The target is an SCP2 domain-containing protein from Actinomycetota.

Target sequence: MAKYLTQEWLDEVVRLGQSFPERAGTSARMQYRITNMPAGVEDCWFYWVVDNGKLLEAKIGQDPDPDFTMVVSYADNRLVQEGSLDPNAAFMQGKMKVTGSMAKLMALMPLTASPDYKAIQEQIREITEY

Starting nanobody sequence: QVQLVQSGGGLVQAGGSLRLSCAASVRLGPGIYVGWYRQAPGKQRELVADIDYDGDTYYADSGKGRFTISRDNAKNTVYLQMNRLKPEDTAVYYCHALYASGKLTEAWGQGTQVTVSS

Modelled complex:
Amino acid sequence: MAKYLTQEWLDEVVRLGQSFPERAGTSARMQYRITNMPAGVEDCWFYWVVDNGKLLEAKIGQDPDPDFTMVVSYADNRLVQEGSLDPNAAFMQGKMKVTGSMAKLMALMPLTASPDYKAIQEQIREITEY
Amino acid sequence: QVQLVQSGGGLVQAGGSLRLSCAASVRLGPGIYVGWYRQAPGKQRELVADIDYDGDTYYADSGKGRFTISRDNAKNTVYLQMNRLKPEDTAVYYCHALYASGKLTEAWGQGTQVTVSS
Repeated sequence: MAKYLTQEWLDEVVRLGQSFPERAGTSARMQYRITNMPAGVEDCWFYWVVDNGKLLEAKIGQDPDPDFTMVVSYADNRLVQEGSLDPNAAFMQGKMKVTGSMAKLMALMPLTASPDYKAIQEQIREITEY
Repeated sequence: QVQLVQSGGGLVQAGGSLRLSCAASVRLGPGIYVGWYRQAPGKQRELVADIDYDGDTYYADSGKGRFTISRDNAKNTVYLQMNRLKPEDTAVYYCHALYASGKLTEAWGQGTQVTVSS
């Protein structure tokens, strides 16, 4: 069990993502900024680095040169994480705001739409503490 | 289905300016991202700039400092102002929308030629 939005939790995400197949061209540096954290805690920043479909690293903090940034509230991202809010619905409602390269966002689609990714999201739910 | 109709473009001397327009068939509300891509002969299509509903912008390095993306909510239109044009800016320019309609979906404008003479 790993606490949500901690380095320990991100380490589990990377470990589970070791099974991803190589996908040429599926590469991006994706920054997250989680707003409206509980108890007045400052925004949580973390980022992922995907290289040809492989999840190379995930870390708390700010990437100095992200391809794009996804901004989402703690409450909304937790609903998505828990499977209670459809990510497409959240995107259409403006709850997941993206700044930066839309081309790089689209480049990740082969991974994020894949069965491998969806299976890992389910496993992450099982090991996550809130 | 989002439809994008482009206007503007043409031939201009180096150092000149052009403004491209992209009118959308639907309201450009939250969750719709509009951008400009270009494709030069023999090259891959590349992102130039994009803008979201809140007016947050992104610029690729090739046009940073010279190009400005903007939107007019009343006209449902996004613009690309291109200043200090160079011959290497010669390309077909495409308006692009990214949005969700059951899945992450793209729409493309018809393209407009920009030619910058030396």

Every structure here, and every verdict on whether a change helps or harms binding, is computed rather than measured.

The first step makes two swaps in the binder, Y58N and T105K. Tyr58, in CDR2, rests against the target's loop residues Gly100 and Ser101, while Thr105, in CDR3, has no steady partner. The variant is predicted to bind worse, so the starting design remains the incumbent, the best so far and the base for the next swap. No reliable bound structure emerges. Losing the ring that covers the loop may be the cost, but the two swaps are not separated.

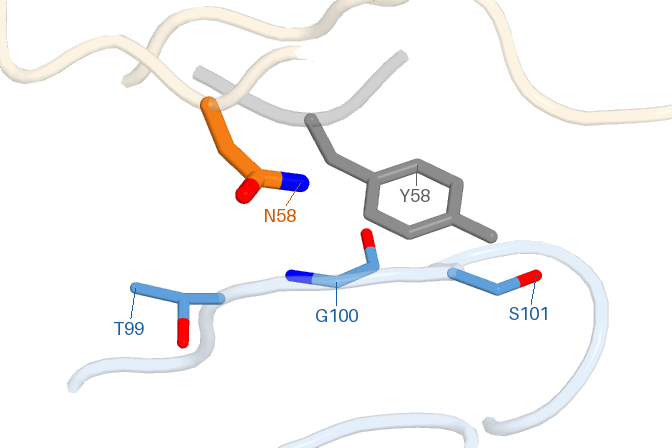
Y58N beside target Thr99, Gly100 and Ser101, with the old side chain gray, the new one orange and the target's residues blue. Here and below, any dashes link polar atoms that lie close in one sampled model; the description keeps to bonds found in a majority of the models.

Next come D56N and L98I. Binder Asp56, in CDR2, grazes target Thr99, and Leu98, in CDR3, lies against target Met102 and Met106. Predicted affinity falls, and both swaps are dropped. The variant cannot be placed with confidence. Either the lost charge or isoleucine's branching near the backbone could be responsible.

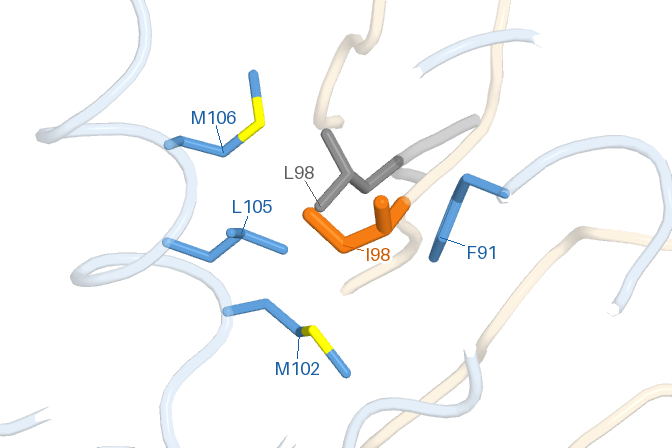
L98I among target Phe91, Met102, Leu105 and Met106.

D56K reverses the charge of that same aspartate near target Thr99. The predicted effect is negative, and the incumbent stays. The new contacts are uncertain, but a lysine here may be repelled by the target's nearby Lys97.

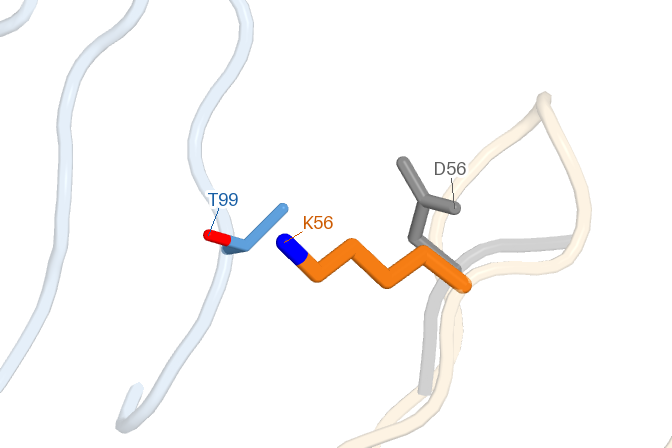
D56K, overlaid on the earlier pose, beside target Thr99.

Y33D alters CDR1, where Tyr33 presses on target Phe91, Val98 and Met102 and hydrogen-bonds to the backbone of that valine. This variant is predicted to bind far worse and is discarded. It has no dependable pose. Plausibly, a charged carboxylate pays heavily for shedding water beside such nonpolar side chains.

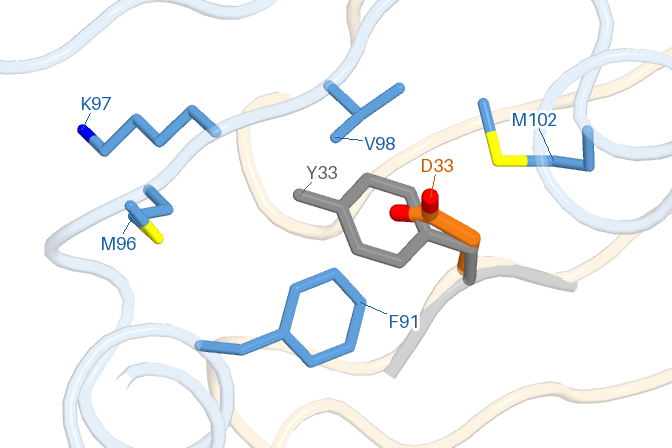
Y33D, overlaid on the earlier pose, near target Phe91, Val98 and Met102.

The following step pairs G31W with T105K. Gly31, in CDR1, brushes target Phe91, Met92 and Gly94, while binder Thr105 has no lasting contact. Predicted affinity rises, and the double variant becomes the incumbent.

Binder Trp31 finds no steady partner and Lys105 only skims target Met106, so their own contacts do not explain the gain. Elsewhere, binder Tyr37 gains a hydrogen bond to the backbone of target Met102, binder His96 settles against that methionine, and binder Leu47 meets target Gly100. Meanwhile the binder loses Asp50's packing on target Met102, Asp54's salt bridge to target Lys97 and Gly102's backbone hydrogen bond to target Asn88. Replacing a flexible glycine may reshape CDR1 and reseat the binder, but neither swap can be credited alone.

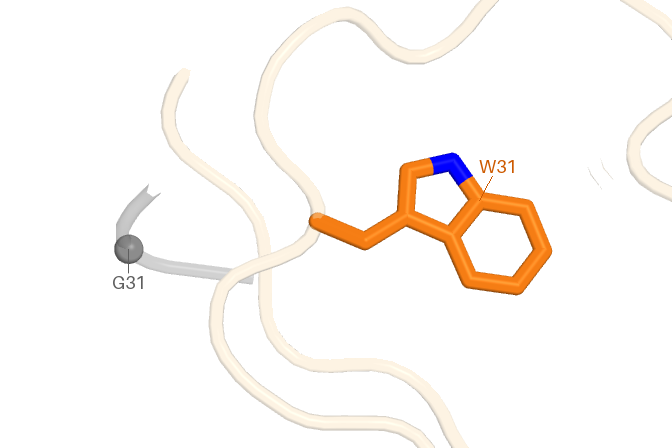
G31W, with the two binders superimposed and no target residue near enough to draw.

E106I replaces a CDR3 glutamate that leans on target Met106. By the model, the variant is much less likely to bind, so the glutamate is kept. No trustworthy complex results. Although isoleucine seems a natural partner for methionine, the site may need glutamate's longer reach or its polar tip.

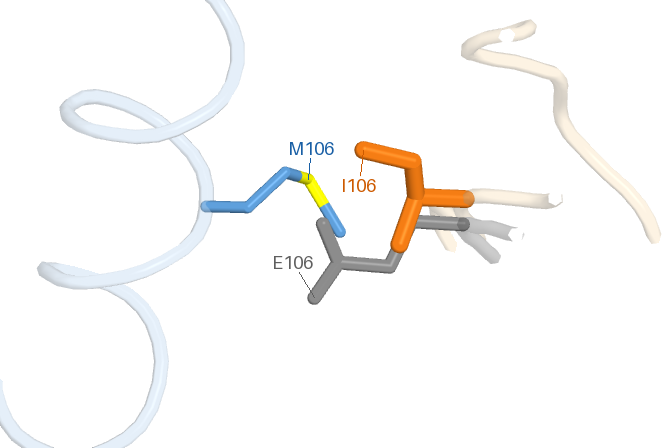
E106I beside target Met106.

L104A trims a CDR3 leucine that nestles against target Phe91 and Met106. Predicted affinity falls sharply, and the leucine stays. The variant's position is unresolved, but alanine is probably too short to cover this hydrophobic surface.

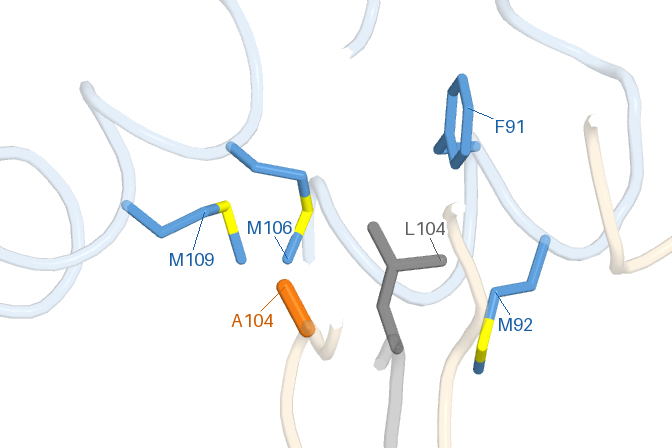
L104A, overlaid on the earlier pose, with target Phe91, Met92, Met106 and Met109.

L98Y enlarges binder Leu98, which now touches target Phe91 as well as Met102 and Met106. The predicted effect is strongly negative, and the swap is dropped. No convincing pose is found. A snug, leucine-shaped space would account for this result and is also consistent with the earlier variant containing L98I.

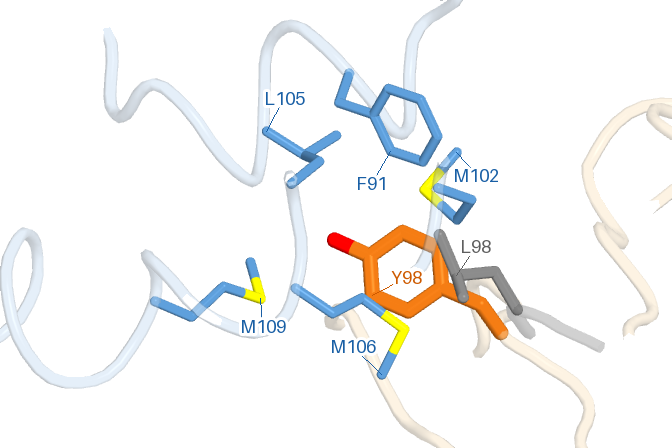
L98Y among target Phe91, Met102, Leu105, Met106 and Met109.

D52E lengthens a CDR2 aspartate that forms a salt bridge with target Lys97 in the incumbent. Predicted affinity is far lower, so the aspartate remains. The glutamate's contacts cannot be established. Since the charge is unchanged, the extra methylene presumably misplaces the carboxylate or crowds its neighbors.

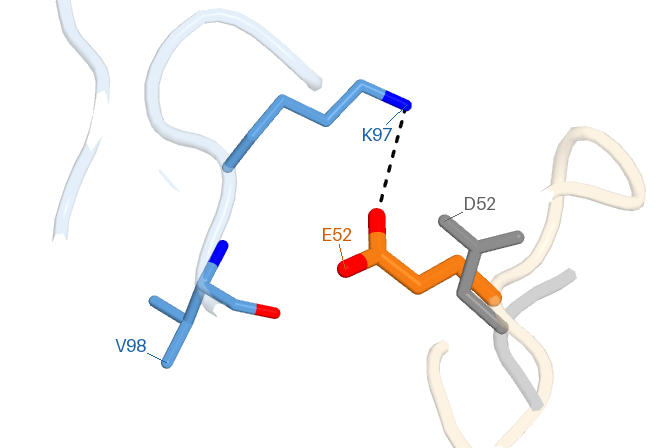
D52E near target Lys97 and Val98.

Y33L returns to binder Tyr33, still lying against target Phe91, Val98 and Met102 and bonded to the valine's backbone. The variant is predicted to bind much worse and is set aside. It lacks a settled pose. Hydrophobicity alone seems insufficient here, and leucine's forked shape may fit poorly.

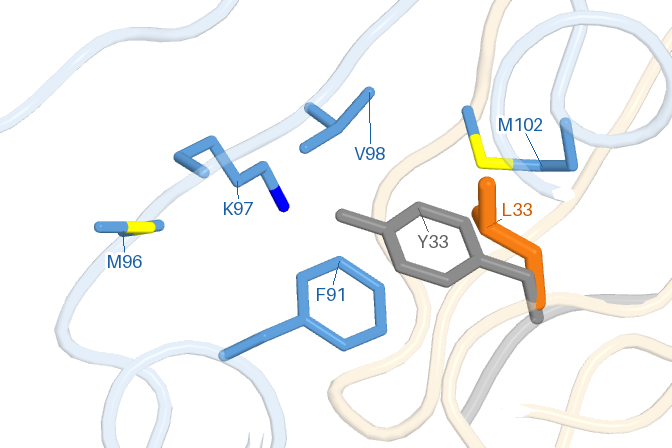
Y33L, overlaid on the earlier pose, facing target Phe91, Val98 and Met102.

Y33W puts a larger ring system in place of that tyrosine, at the same patch around target Val98. Predicted affinity falls steeply, leaving the incumbent unchanged. There is no reliable structure to inspect, but the indole may be too bulky for the space.

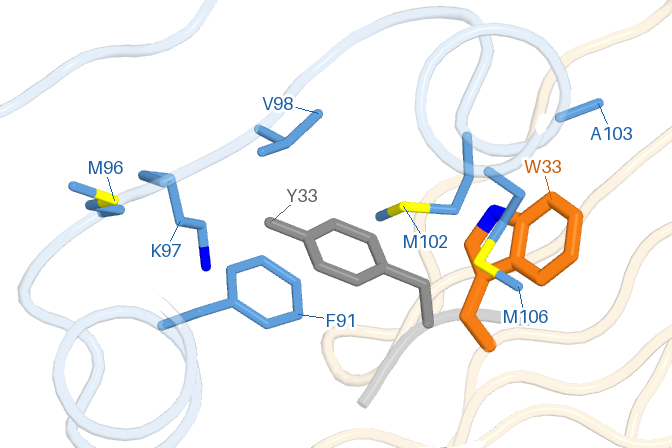
Y33W with target Phe91, Val98, Met102 and Met106.

Y33S exchanges the tyrosine, with its packing and its hydrogen bond to target Val98, for a small polar residue. This variant is predicted to bind better and becomes the incumbent. Binder Ser33 makes only glancing contact with target Met102, so the contacts leave the improvement unexplained. A small, neutral side chain may relieve crowding, avoiding both the bulk of leucine or the aromatics and the charge of aspartate.

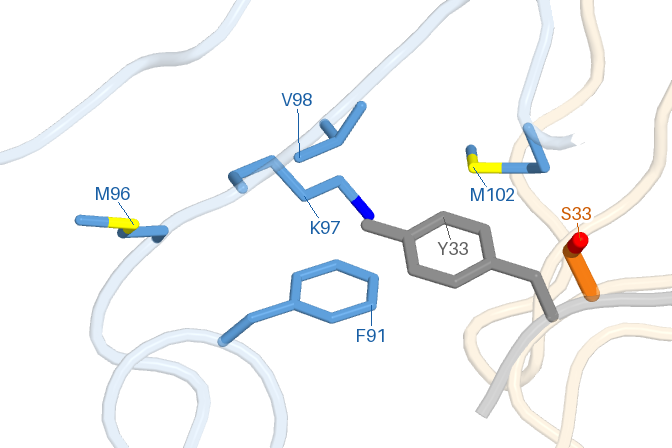
Y33S near target Phe91, Val98 and Met102.

D52E then recurs alongside A100M. Binder Asp52 pairs with target Lys97, and Ala100, in CDR3, sits against target Met92. The predicted effect is strongly negative, and neither swap is kept. The bound arrangement is unclear. Because D52E was harmful alone, it could explain the loss, and little can be concluded about A100M.

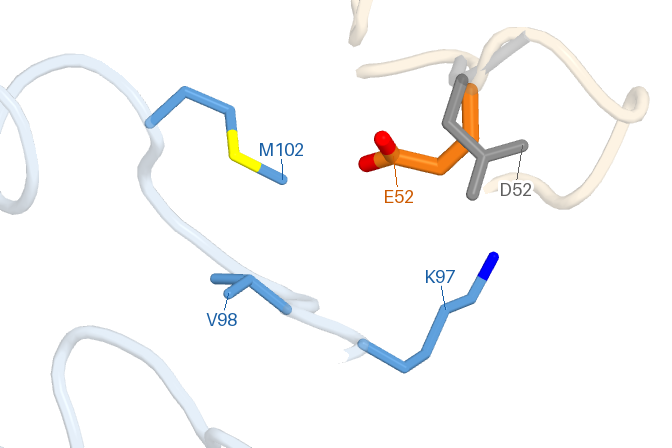
D52E, overlaid on the earlier pose, with target Lys97, Val98 and Met102.

I32Y changes a CDR1 isoleucine that contacts target Phe91. Predicted affinity is higher, and this variant takes over as incumbent. Binder Tyr32 keeps that contact and also reaches target Met92. Aromatic rings associate well with both phenylalanine and methionine, so broader coverage of this target helix is the likely benefit.

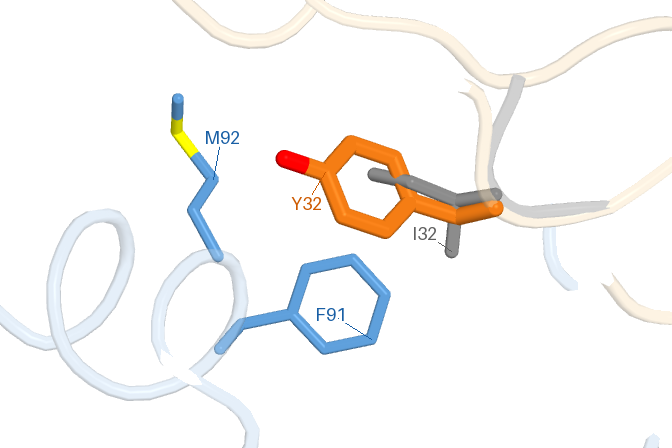
I32Y beside target Phe91 and Met92.

D52T and Y58H are tried together in CDR2, where Asp52 bridges to target Lys97 and Tyr58 covers target Gly100. By the model, the variant is far less likely to bind, and both swaps are dropped. No credible pose appears. Threonine cannot form the salt bridge and histidine offers a smaller ring, so either could contribute.

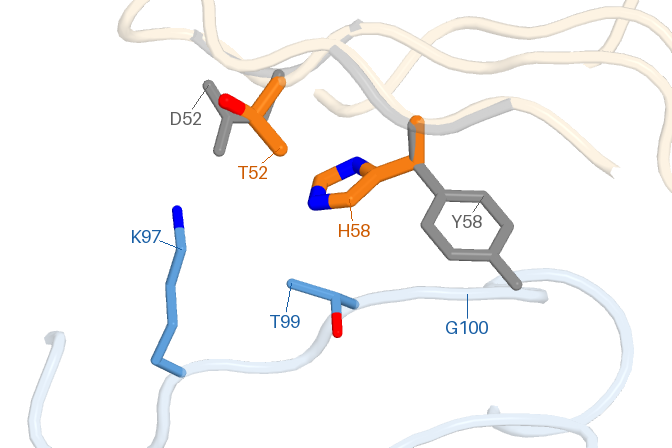
Y58H and D52T, overlaid on the earlier pose, with target Lys97, Thr99 and Gly100.

D56Y revisits binder Asp56, which by now has its own salt bridge to target Lys97. Predicted affinity is much lower, so the aspartate is retained. The tyrosine's contacts are uncertain. Every variant lacking this negative charge has fared worse, which suggests that attraction to the lysine matters.

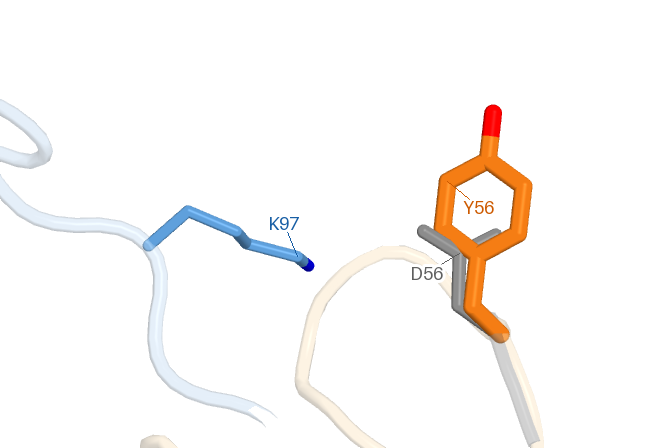
D56Y, overlaid on the earlier pose, beside target Lys97.

Y58D substitutes an acid for the binder ring lying over target Gly100. The variant is predicted to bind far worse and is not kept. It cannot be positioned reliably. Glycine leaves the backbone exposed for a flat ring to rest on, a role that neither aspartate nor the earlier asparagine is likely to fill.

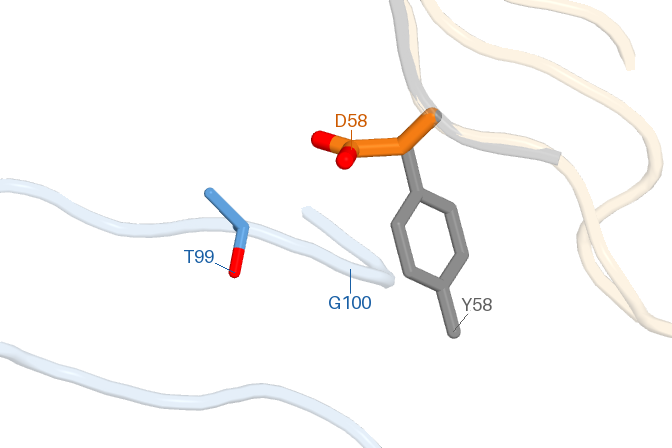
Y58D, overlaid on the earlier pose, near target Thr99 and Gly100.

H96I replaces a CDR3 histidine that abuts target Met102 and Ala103. Predicted affinity falls greatly, and the incumbent stands. With no dependable pose the cause is open, but branched isoleucine may fit badly where a flat, polar ring sat.

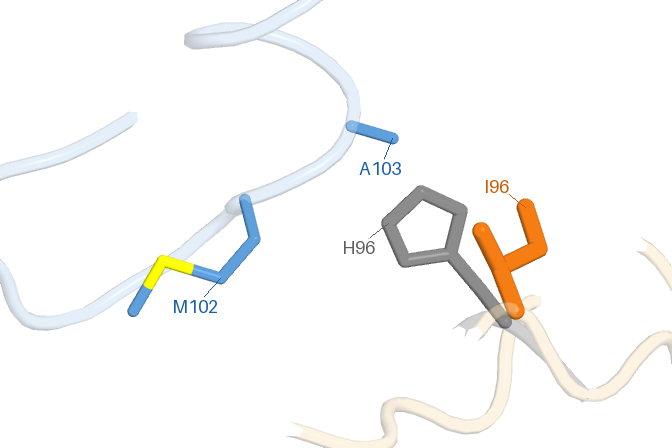
H96I, overlaid on the earlier pose, beside target Met102 and Ala103.

The best design overall carries G31W, I32Y, Y33S and T105K. It is predicted to bind far better than the starting nanobody, and its interface is modelled with confidence.

Final sequence: QVQLVQSGGGLVQAGGSLRLSCAASVRLGPWYSVGWYRQAPGKQRELVADIDYDGDTYYADSGKGRFTISRDNAKNTVYLQMNRLKPEDTAVYYCHALYASGKLKEAWGQGTQVTVSS

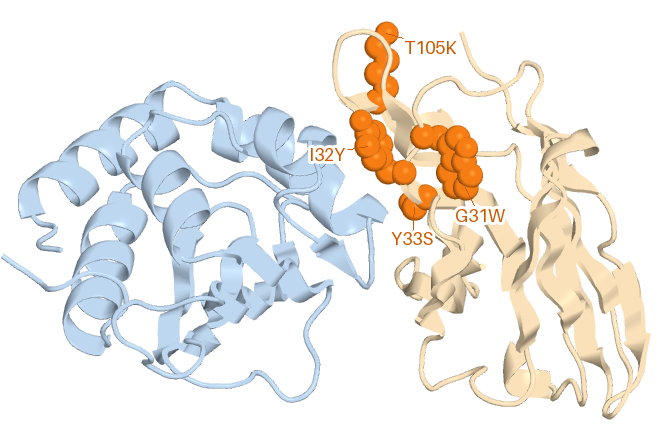
The whole final complex, with the target pale blue, the binder pale orange and the side chains that differ from the start as orange spheres.

The predictions favor a binder that covers the target's Phe91, Met92, Met102 and Met106 with well-fitted nonpolar surface, supplied by tyrosine at binder position 32 and leucines at 98 and 104. Binder His96 and Glu106 add packing that isoleucine does not replace. Target Lys97 is best met by aspartates at binder positions 52 and 56, and target Gly100 by the ring of binder Tyr58. Framework residues also take part, though none was varied: binder Tyr37 hydrogen-bonds to target Ser101 and the backbone of Met102 and Ala103, while binder Leu47 and Trp108 rest along the same stretch.

At binder position 33, the predictions prefer small, neutral serine to a bulky or acidic side chain, and they support binder Trp31 and Lys105 only as a pair. They disfavor removing the acids that face the target's lysine, lengthening binder Asp52, stripping the ring from binder Tyr58, enlarging binder Leu98 or shrinking binder Leu104.